# Shaping a helical minibinder against a BON domain

An oily isoleucine juts from one of the target's helices, surrounded by positively charged arginines and lysines. Beside it runs a loop carrying aspartate, threonine and methionine, which leads into a strand. This is the binding site on a BON domain-containing protein from Armatimonadota, and facing it is a 92-residue, three-helix minibinder.

Target sequence: MAMADPRDIEATKYARREFIKHRLDVTMAEIRVSHGVVYIRGIVRRDPQAHYDNVSNETERVGRLLKQRPEIRDVVVEAKFL

Starting binder: DLDDDIEYFLIIIRFFERQRRRILQLRRRRRRSRRSRRELRMLENQFRNTFEDASDLLDDLRDDVDPSTRRRLNSKFRRAERDYQRLFRRRR

This is the structural model for those sequences.
């Protein structure tokens, strides 16, 4: 197996933190960065303390924020929103 | 800022607890579909990641917070650490 890129490891931590800070409930989701691309899989729910109404729209907003980082090229959302 | 990091740590601890409960629920099921086994593996991986995030963040916070806050965060983390070790130690 290929070793994980340290930049991808750190970017994964950053991406998870941004989702959580934006009150996206990712307890049942996988967030992983591979070759600068953020993949979100599983289930993303609205955190009860969220100030937004639509979980899909907020996920897209966070995706745009993540792409402002030089280590992140793209965000691929394969998650279901509940 | 420091208050944001403290809040984030507390959120991570809540996520850790939710993930733990879900893992235990999935492990108790007698019939396991292929989808359910994939979900369990994914969740166990995310649980490890959540624990590591909490550990790393506490290491960064420990010397920057007042003693009362430090004791509170340490207490929550030690509980999480015991739960983490119990969950994976008993899988054999």
């Amino acid at each position: 197996m290929a070793m994980a890129d340290p930049r991808d490891i750190e970017a994964t931590k950053y991406a998870r933190r941004e989702f959580i800070k934006h009150r996206l409930d990712v307890t049942m989701a996988e967030i992983r960065v591979s070759h600068g691309v953020v993949y979100i899989r599983g289930i993303v729910r609205r955190d009860p303390q969220a100030h937004y109404d639509n979980v899909s729209n907020e996920t897209e907003r966070v995706g745009r924020l993540l792409k402002q980082r030089p280590e992140i090229r793209d965000v691929v959302v394969e998650a279901k929103f509940l | 800022d420091l208050d944001d990091d403290i809040e984030y740590f507390l959120i991570i601890i809540r996520f850790f607890e939710r993930q733990r409960r879900r893992i235990l629920q999935l492990r108790r099921r007698r019939r396991r579909s292929r989808r359910s086994r994939r979900e369990l593996r994914m969740l166990e991986n995310q649980f490890r990641n959540t624990f590591e995030d909490a550990s790393d963040l506490l290491d960064d916070l420990r010397d920057d917070v007042d003693p009362s806050t430090r004791r509170r965060l340490n207490s929550k983390f030690r509980r999480a650490e015991r739960d983490y070790q119990r969950l994976f130690r008993r899988r054999r």

Nothing here is measured in a laboratory: both the structures and the effects on binding are computed predictions.

Every replacement is in the binder. Each variant is built on, and compared with, the best design so far, called the reference.

## The target's helix and the rim of the site

The Ile11Val + Thr50Ala variant is predicted to engage the target far less strongly than the starting design. Ile11, in the binder's first helix, rests against target Ile20, while Thr50, in the second, has no lasting contact. The variant yields no reliable bound structure. Valine is one carbon shorter and may reach Ile20 poorly, although Thr50Ala could contribute too.

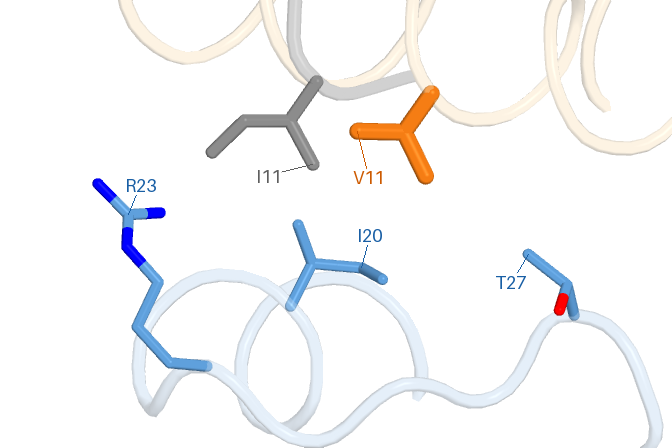
Ile11Val near target Ile20, Arg23 and Thr27, with the old side chain gray, the new one orange and target residues blue. Throughout, dashed lines are the polar contacts of just the one model drawn; only those that persist from model to model count as bonds in the text.

Modelling Asp5Asn + Met42Asn suggests much poorer binding. In the reference, the binder's Asp5 forms a salt bridge with target Arg17, and its Met42 lies against target Glu30. Asparagine removes the charge from the first and the long, nonpolar reach from the second. Either loss might explain why no convincing complex emerges.

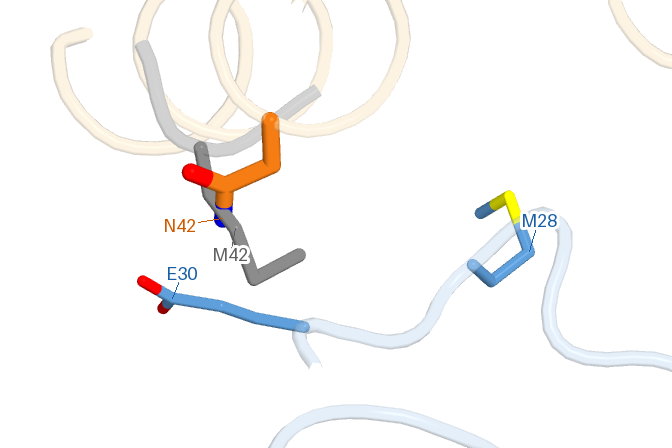
Met42Asn beside target Met28 and Glu30.

With Glu7Asn + Arg32Leu, predicted affinity improves. The binder's Glu7 gives up a salt bridge to target Arg23, and Asn7 finds no regular partner. Position 32, in a binder loop, makes no steady contact before or after, and binder Gln46 slips off target Ala29. These contacts do not explain the gain, but the Arg23 bridge appears dispensable. Both replacements enter the reference.

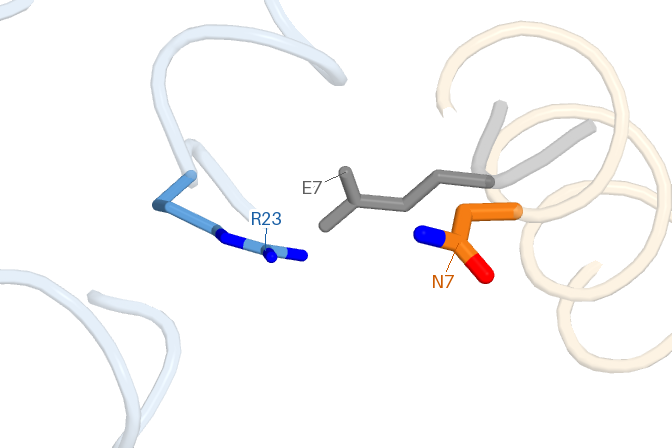
Glu7Asn next to target Arg23.

## The target's loop and its neighbors

Against the reference, Arg18Ile + Arg30Pro is predicted to make a poorer binder. Arg18, on the first helix, pairs with target Asp25 and both hydrogen-bonds to and leans on target Thr27. Isoleucine keeps only the nonpolar contact, while binder loop position 30 has no steady partner either way. The lost polar bonds are a plausible cause, and a new bridge from binder Arg14 to target Asp47 apparently cannot compensate.

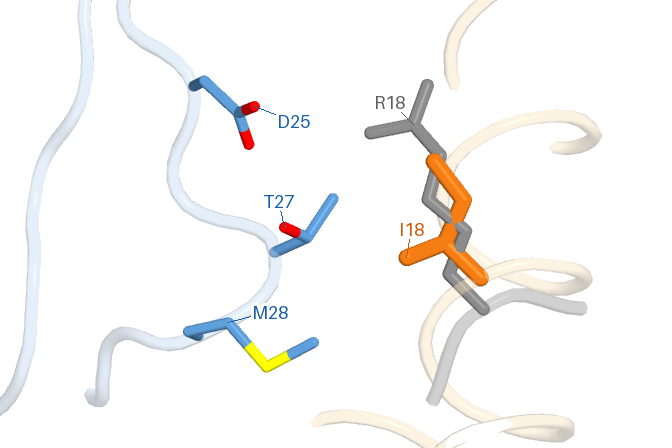
Arg18Ile with target Asp25, Thr27 and Met28.

Once Asp5Phe + Gln46Phe + Asp56Asn is made, the binder is expected to grip far more loosely. The replacements remove the charges that pair with target Arg17 and Lys13, and put a bulky ring where binder Gln46 meets target Glu30. No dependable binding arrangement is found, so lost charge pairing cannot be separated from possible crowding.

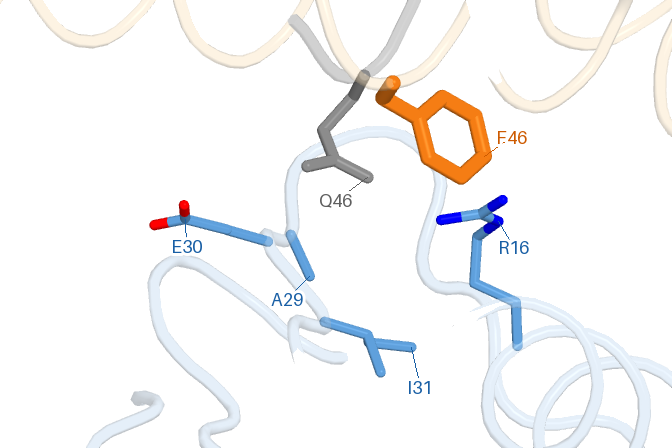
Gln46Phe, laid onto the reference pose, near target Arg16, Ala29, Glu30 and Ile31.

Arg18Phe + Asp53Tyr likely loses heavily on predicted binding. The binder's Arg18 normally bridges to target Asp25, and its Asp53 to target Arg16. Aromatic rings can replace neither charge, and the model cannot place this variant with confidence. Opposite charges seem to suit these positions better than bulk does.

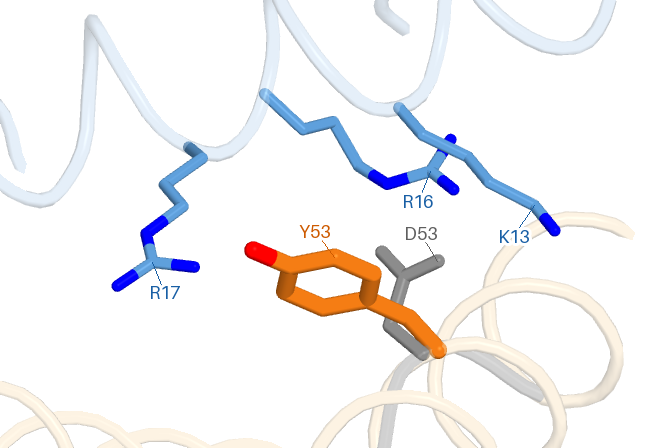
Asp53Tyr, laid onto the reference pose, near target Lys13, Arg16 and Arg17.

The Gln19Leu + Leu57Val + Leu87Val variant engages the target more strongly in the prediction. Binder position 19 trades a hydrogen bond to the backbone of target Thr27 for nonpolar contact with that residue. Position 57 still only grazes target Arg17, and 87, on the third helix, has no steady contact.

The binder also shifts. Its Tyr8 reaches target Lys21, Ile11 reaches Arg23 and Arg18 pairs with Asp47, while its Asp53 lets go of Arg16. The gain may come from this reseating, and no single replacement can claim it. All three carry forward.

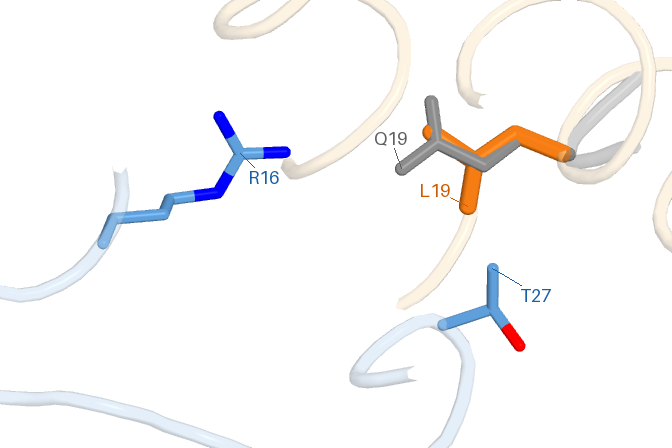
Gln19Leu near target Arg16 and Thr27, with the old binder laid onto the new pose.

Modelling Leu19Ile + Gln46Met points to much weaker binding. In the shifted reference, the amide-bearing Gln46 of the binder hydrogen-bonds to target Arg16 and to the backbone of target Val26, Thr27 and Ala29. Methionine's side chain cannot stand in for an amide, and isoleucine, branched near the backbone, may fit Thr27 less well than leucine. Either could account for the lack of a credible complex.

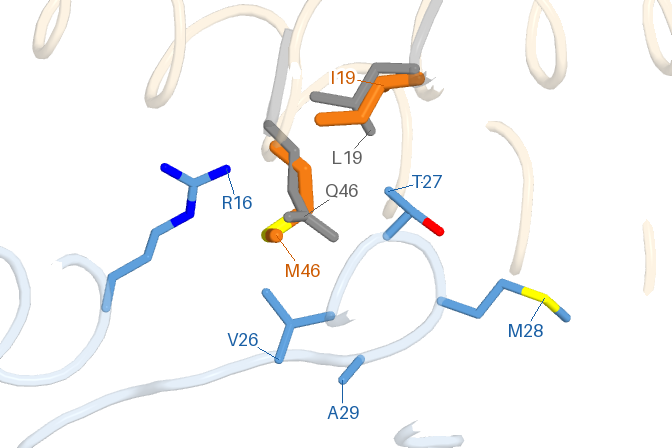
Gln46Met and Leu19Ile among target Arg16, Val26, Thr27, Met28 and Ala29.

For Phe15Ser, the prediction is improved affinity. Phe15, on the binder's first helix, spreads across target Ile20, Val26 and Thr27. Serine touches only Thr27 but adds a hydrogen bond to it. Binder Arg18 also bonds to Thr27 and Met42 settles on target Glu30, although Ile11 leaves Ile20 and Arg18 leaves Asp47.

This lone replacement suggests that a small polar group suits the threonine better than a large ring, even though it covers less surface. Ser15 joins the reference.

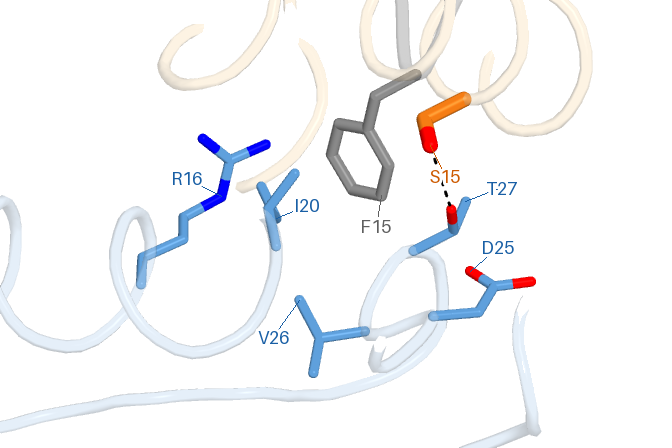
Phe15Ser with target Arg16, Ile20, Asp25, Val26 and Thr27.

## The strand edge and the helix face

Against the reference, Met42Lys + Thr50Glu is predicted to leave a far poorer binder. On the binder's second helix, Met42 lies on target Glu30 and Thr50 hydrogen-bonds to target Arg16. Each new charge looks complementary to its neighbor, yet no trustworthy complex forms. Charged groups are costly to strip of water, and these may lack the geometry to repay that cost.

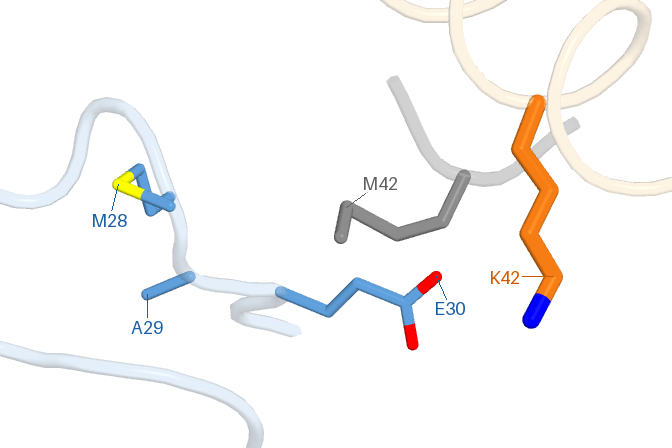
Met42Lys near target Met28, Ala29 and Glu30.

With Asp3Gln + Tyr8Ala in place, the modelled grip is much looser. Binder position 3 has no steady contact in either form. Tyr8, however, covers target Arg17, Ile20 and Lys21, whereas alanine merely brushes the last two. The binder's Ser15 and Arg18 also lose their hydrogen bonds to target Thr27, and new contacts, including Asp5 with target Lys21, do not make up the difference. Removing the ring is the likelier cause.

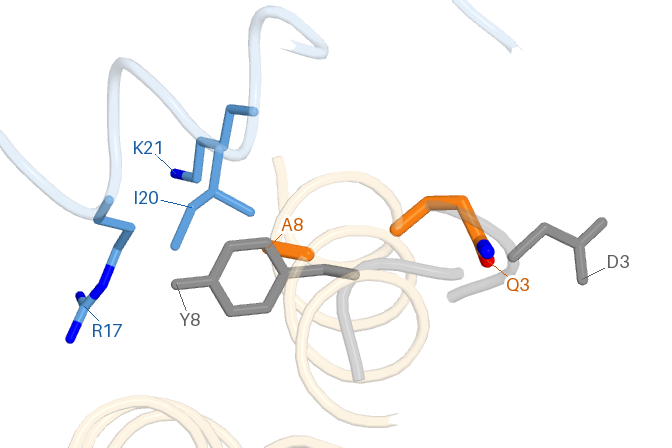
Tyr8Ala and Asp3Gln, with target Arg17, Ile20 and Lys21.

Met42Lys + Asn49Glu likely loses by a wide margin in computed binding. Lysine again displaces the methionine lying on target Glu30, now alongside an acid at binder position 49, which only skims target Arg16. No reliable placement results. The shared lysine is the natural suspect, though it is never tested alone.

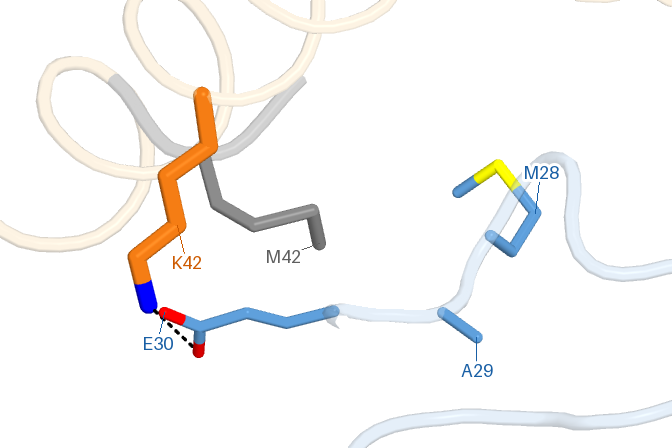
Met42Lys facing target Met28, Ala29 and Glu30.

The Tyr8Trp + Asp53Asn variant is predicted to engage the target far less strongly. In this reference, binder Tyr8 sits on the target's helix and Asp53 bridges to target Arg16 and Arg17. The variant docks differently, with Trp8 against target Arg32, Ser34 and Tyr39, and Asn53 hydrogen-bonded to Ser34 and Tyr39. A larger ring, a missing charge or both may disfavor the original seat.

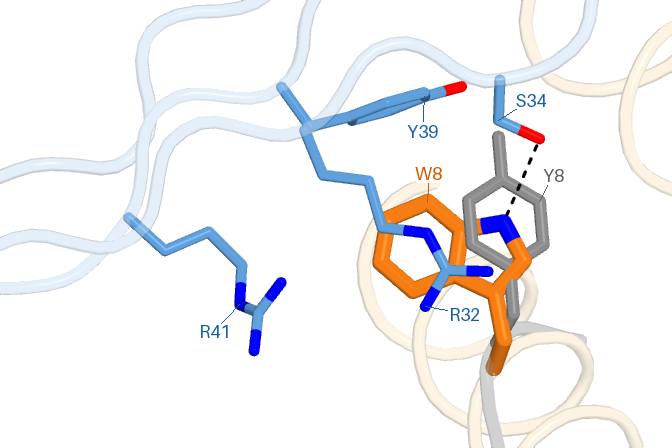
Tyr8Trp near target Arg32, Ser34, Tyr39 and Arg41, with the old binder laid onto the new pose.

Calculations on Tyr8Ala + Ile11Ala + Ser75Ala suggest much poorer binding. The binder's Tyr8 and Ile11 together cover the target from Arg17 to Arg23, while Ser75, on the third helix, has no lasting contact. Cutting both large side chains to methyl groups probably removes too much nonpolar surface, and the model finds no convincing complex.

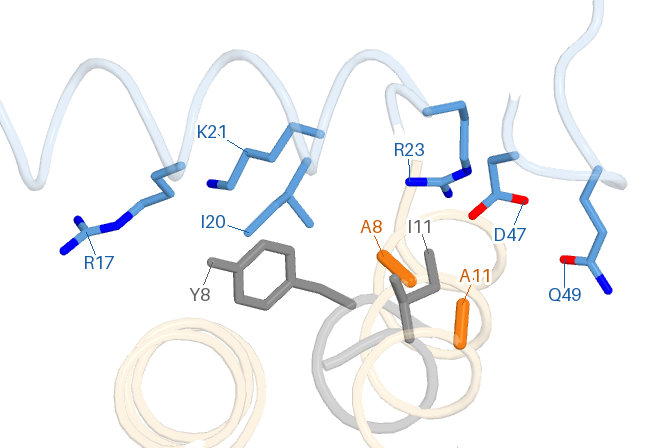
Tyr8Ala and Ile11Ala, with target Arg17, Ile20, Lys21, Arg23, Asp47 and Gln49.

With Ile11Ala + Arg35Ala + Phe51Tyr, predicted affinity falls sharply, and the bound arrangement is again uncertain. Of these binder residues, only Ile11 steadily touches the target, at Arg23. That points toward position 11, although the replacements in the second helix could disturb the binder's own structure.

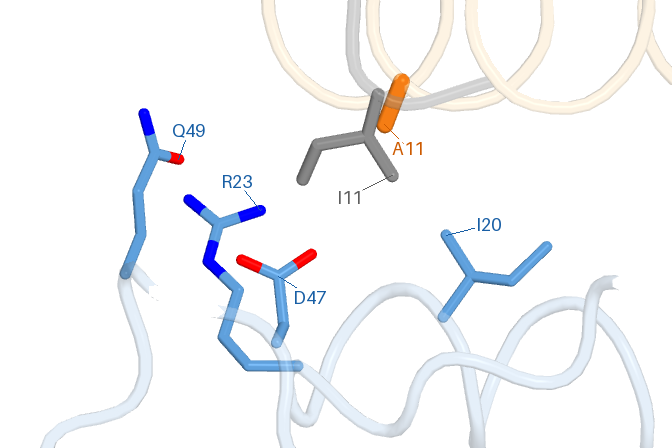
Ile11Ala near target Ile20, Arg23, Asp47 and Gln49.

## Around the target's Met28, Thr27 and Ile20

Against the reference, Arg22Leu + Glu39Phe + Arg79Asp is predicted to leave binding about the same. Leu22 rests on target Met28 as arginine does, Phe39 adds contact with target Met28 and Ile43, and binder position 79 stays out of contact. Binder Met42 gains Met28 and Ala29, Ile11 swaps Arg23 for Ile20, and Tyr8 loses Lys21. The extra nonpolar contact brings no evident net benefit, and the reference is unchanged.

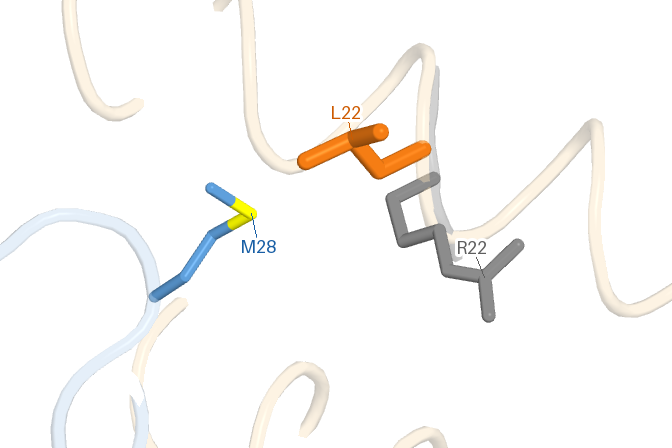
Arg22Leu against target Met28.

Once Ser15Asn + Leu19Gln is made, the binder is expected to grip more tightly. Asn15 keeps serine's hydrogen bond and contact with target Thr27, while the restored Gln19 bonds to that residue's backbone again. Binder Ile11 returns to target Ile20, and Met42 extends over target Met28 and Ala29. In exchange, binder Ile12 leaves Ile20, and Arg18 and Gln46 lose hydrogen bonds to Thr27 and Ala29, respectively.

The amides may satisfy the loop's polar groups well together. The result also cautions against crediting leucine for the earlier gain. Both replacements carry forward.

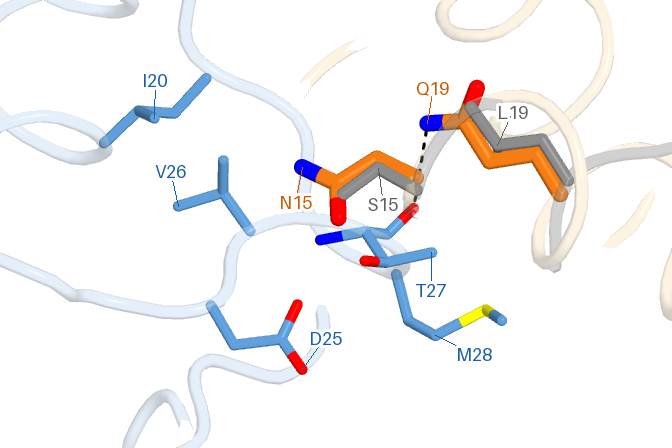
Ser15Asn and Leu19Gln with target Ile20, Asp25, Val26, Thr27 and Met28.

Ile11Ala likely loses by a large margin on predicted binding. Isoleucine nestles against target Ile20 and Arg23, which alanine scarcely reaches, and binder Asn15 stops resting on target Thr27. Because this replacement stands alone, it shows that shortening position 11 is enough for a large predicted loss, consistent with the earlier valine and alanine variants.

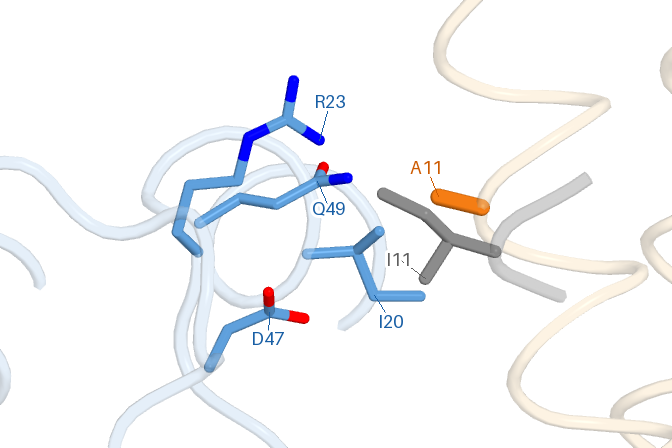
Ile11Ala with target Ile20, Arg23, Asp47 and Gln49.

## The whole interface

The best design is the reference produced by Ser15Asn + Leu19Gln. It differs from the start by Glu7Asn + Phe15Asn + Arg32Leu + Leu57Val + Leu87Val, with position 19 back at glutamine. Its predicted binding is far better than the starting design's, and its interface is modelled with confidence.

Final binder: DLDDDINYFLIIIRNFERQRRRILQLRRRRRLSRRSRRELRMLENQFRNTFEDASDVLDDLRDDVDPSTRRRLNSKFRRAERDYQRVFRRRR

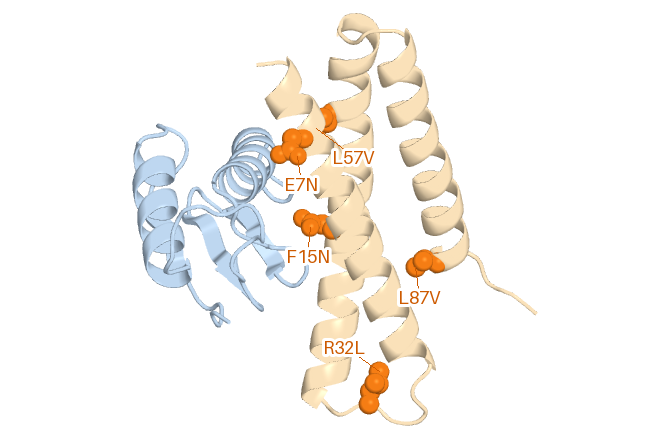
The final complex, with the target pale blue, the binder pale orange and side chains that differ from the start as orange spheres.

The predictions favor substantial nonpolar cover over target Ile20 and the neighboring arginine stems, supplied by binder Tyr8 and Ile11. Shrinking either accompanies large predicted losses, as does tryptophan at 8 when paired with Asp53Asn.

At the target's loop they favor polar partners: serine or asparagine at binder position 15 and, alongside asparagine, glutamine at 19, all addressing Thr27, with Arg18 facing target Asp25. Along target Met28, Ala29 and Glu30, they favor keeping the binder's Met42 and Gln46.

Binder Asp5, Asp53 and Asp56 match target Arg17, Arg16 and Lys13 and appear worth keeping, though none is tested alone. In the final model, binder Arg14 also pairs with target Asp47, and Asn7 bonds to target Gln49.

The predictions argue against a bulky ring at 15, against stripping the charge from 18, and against adding charges at 42, 49 or 50 simply because an opposite charge lies nearby.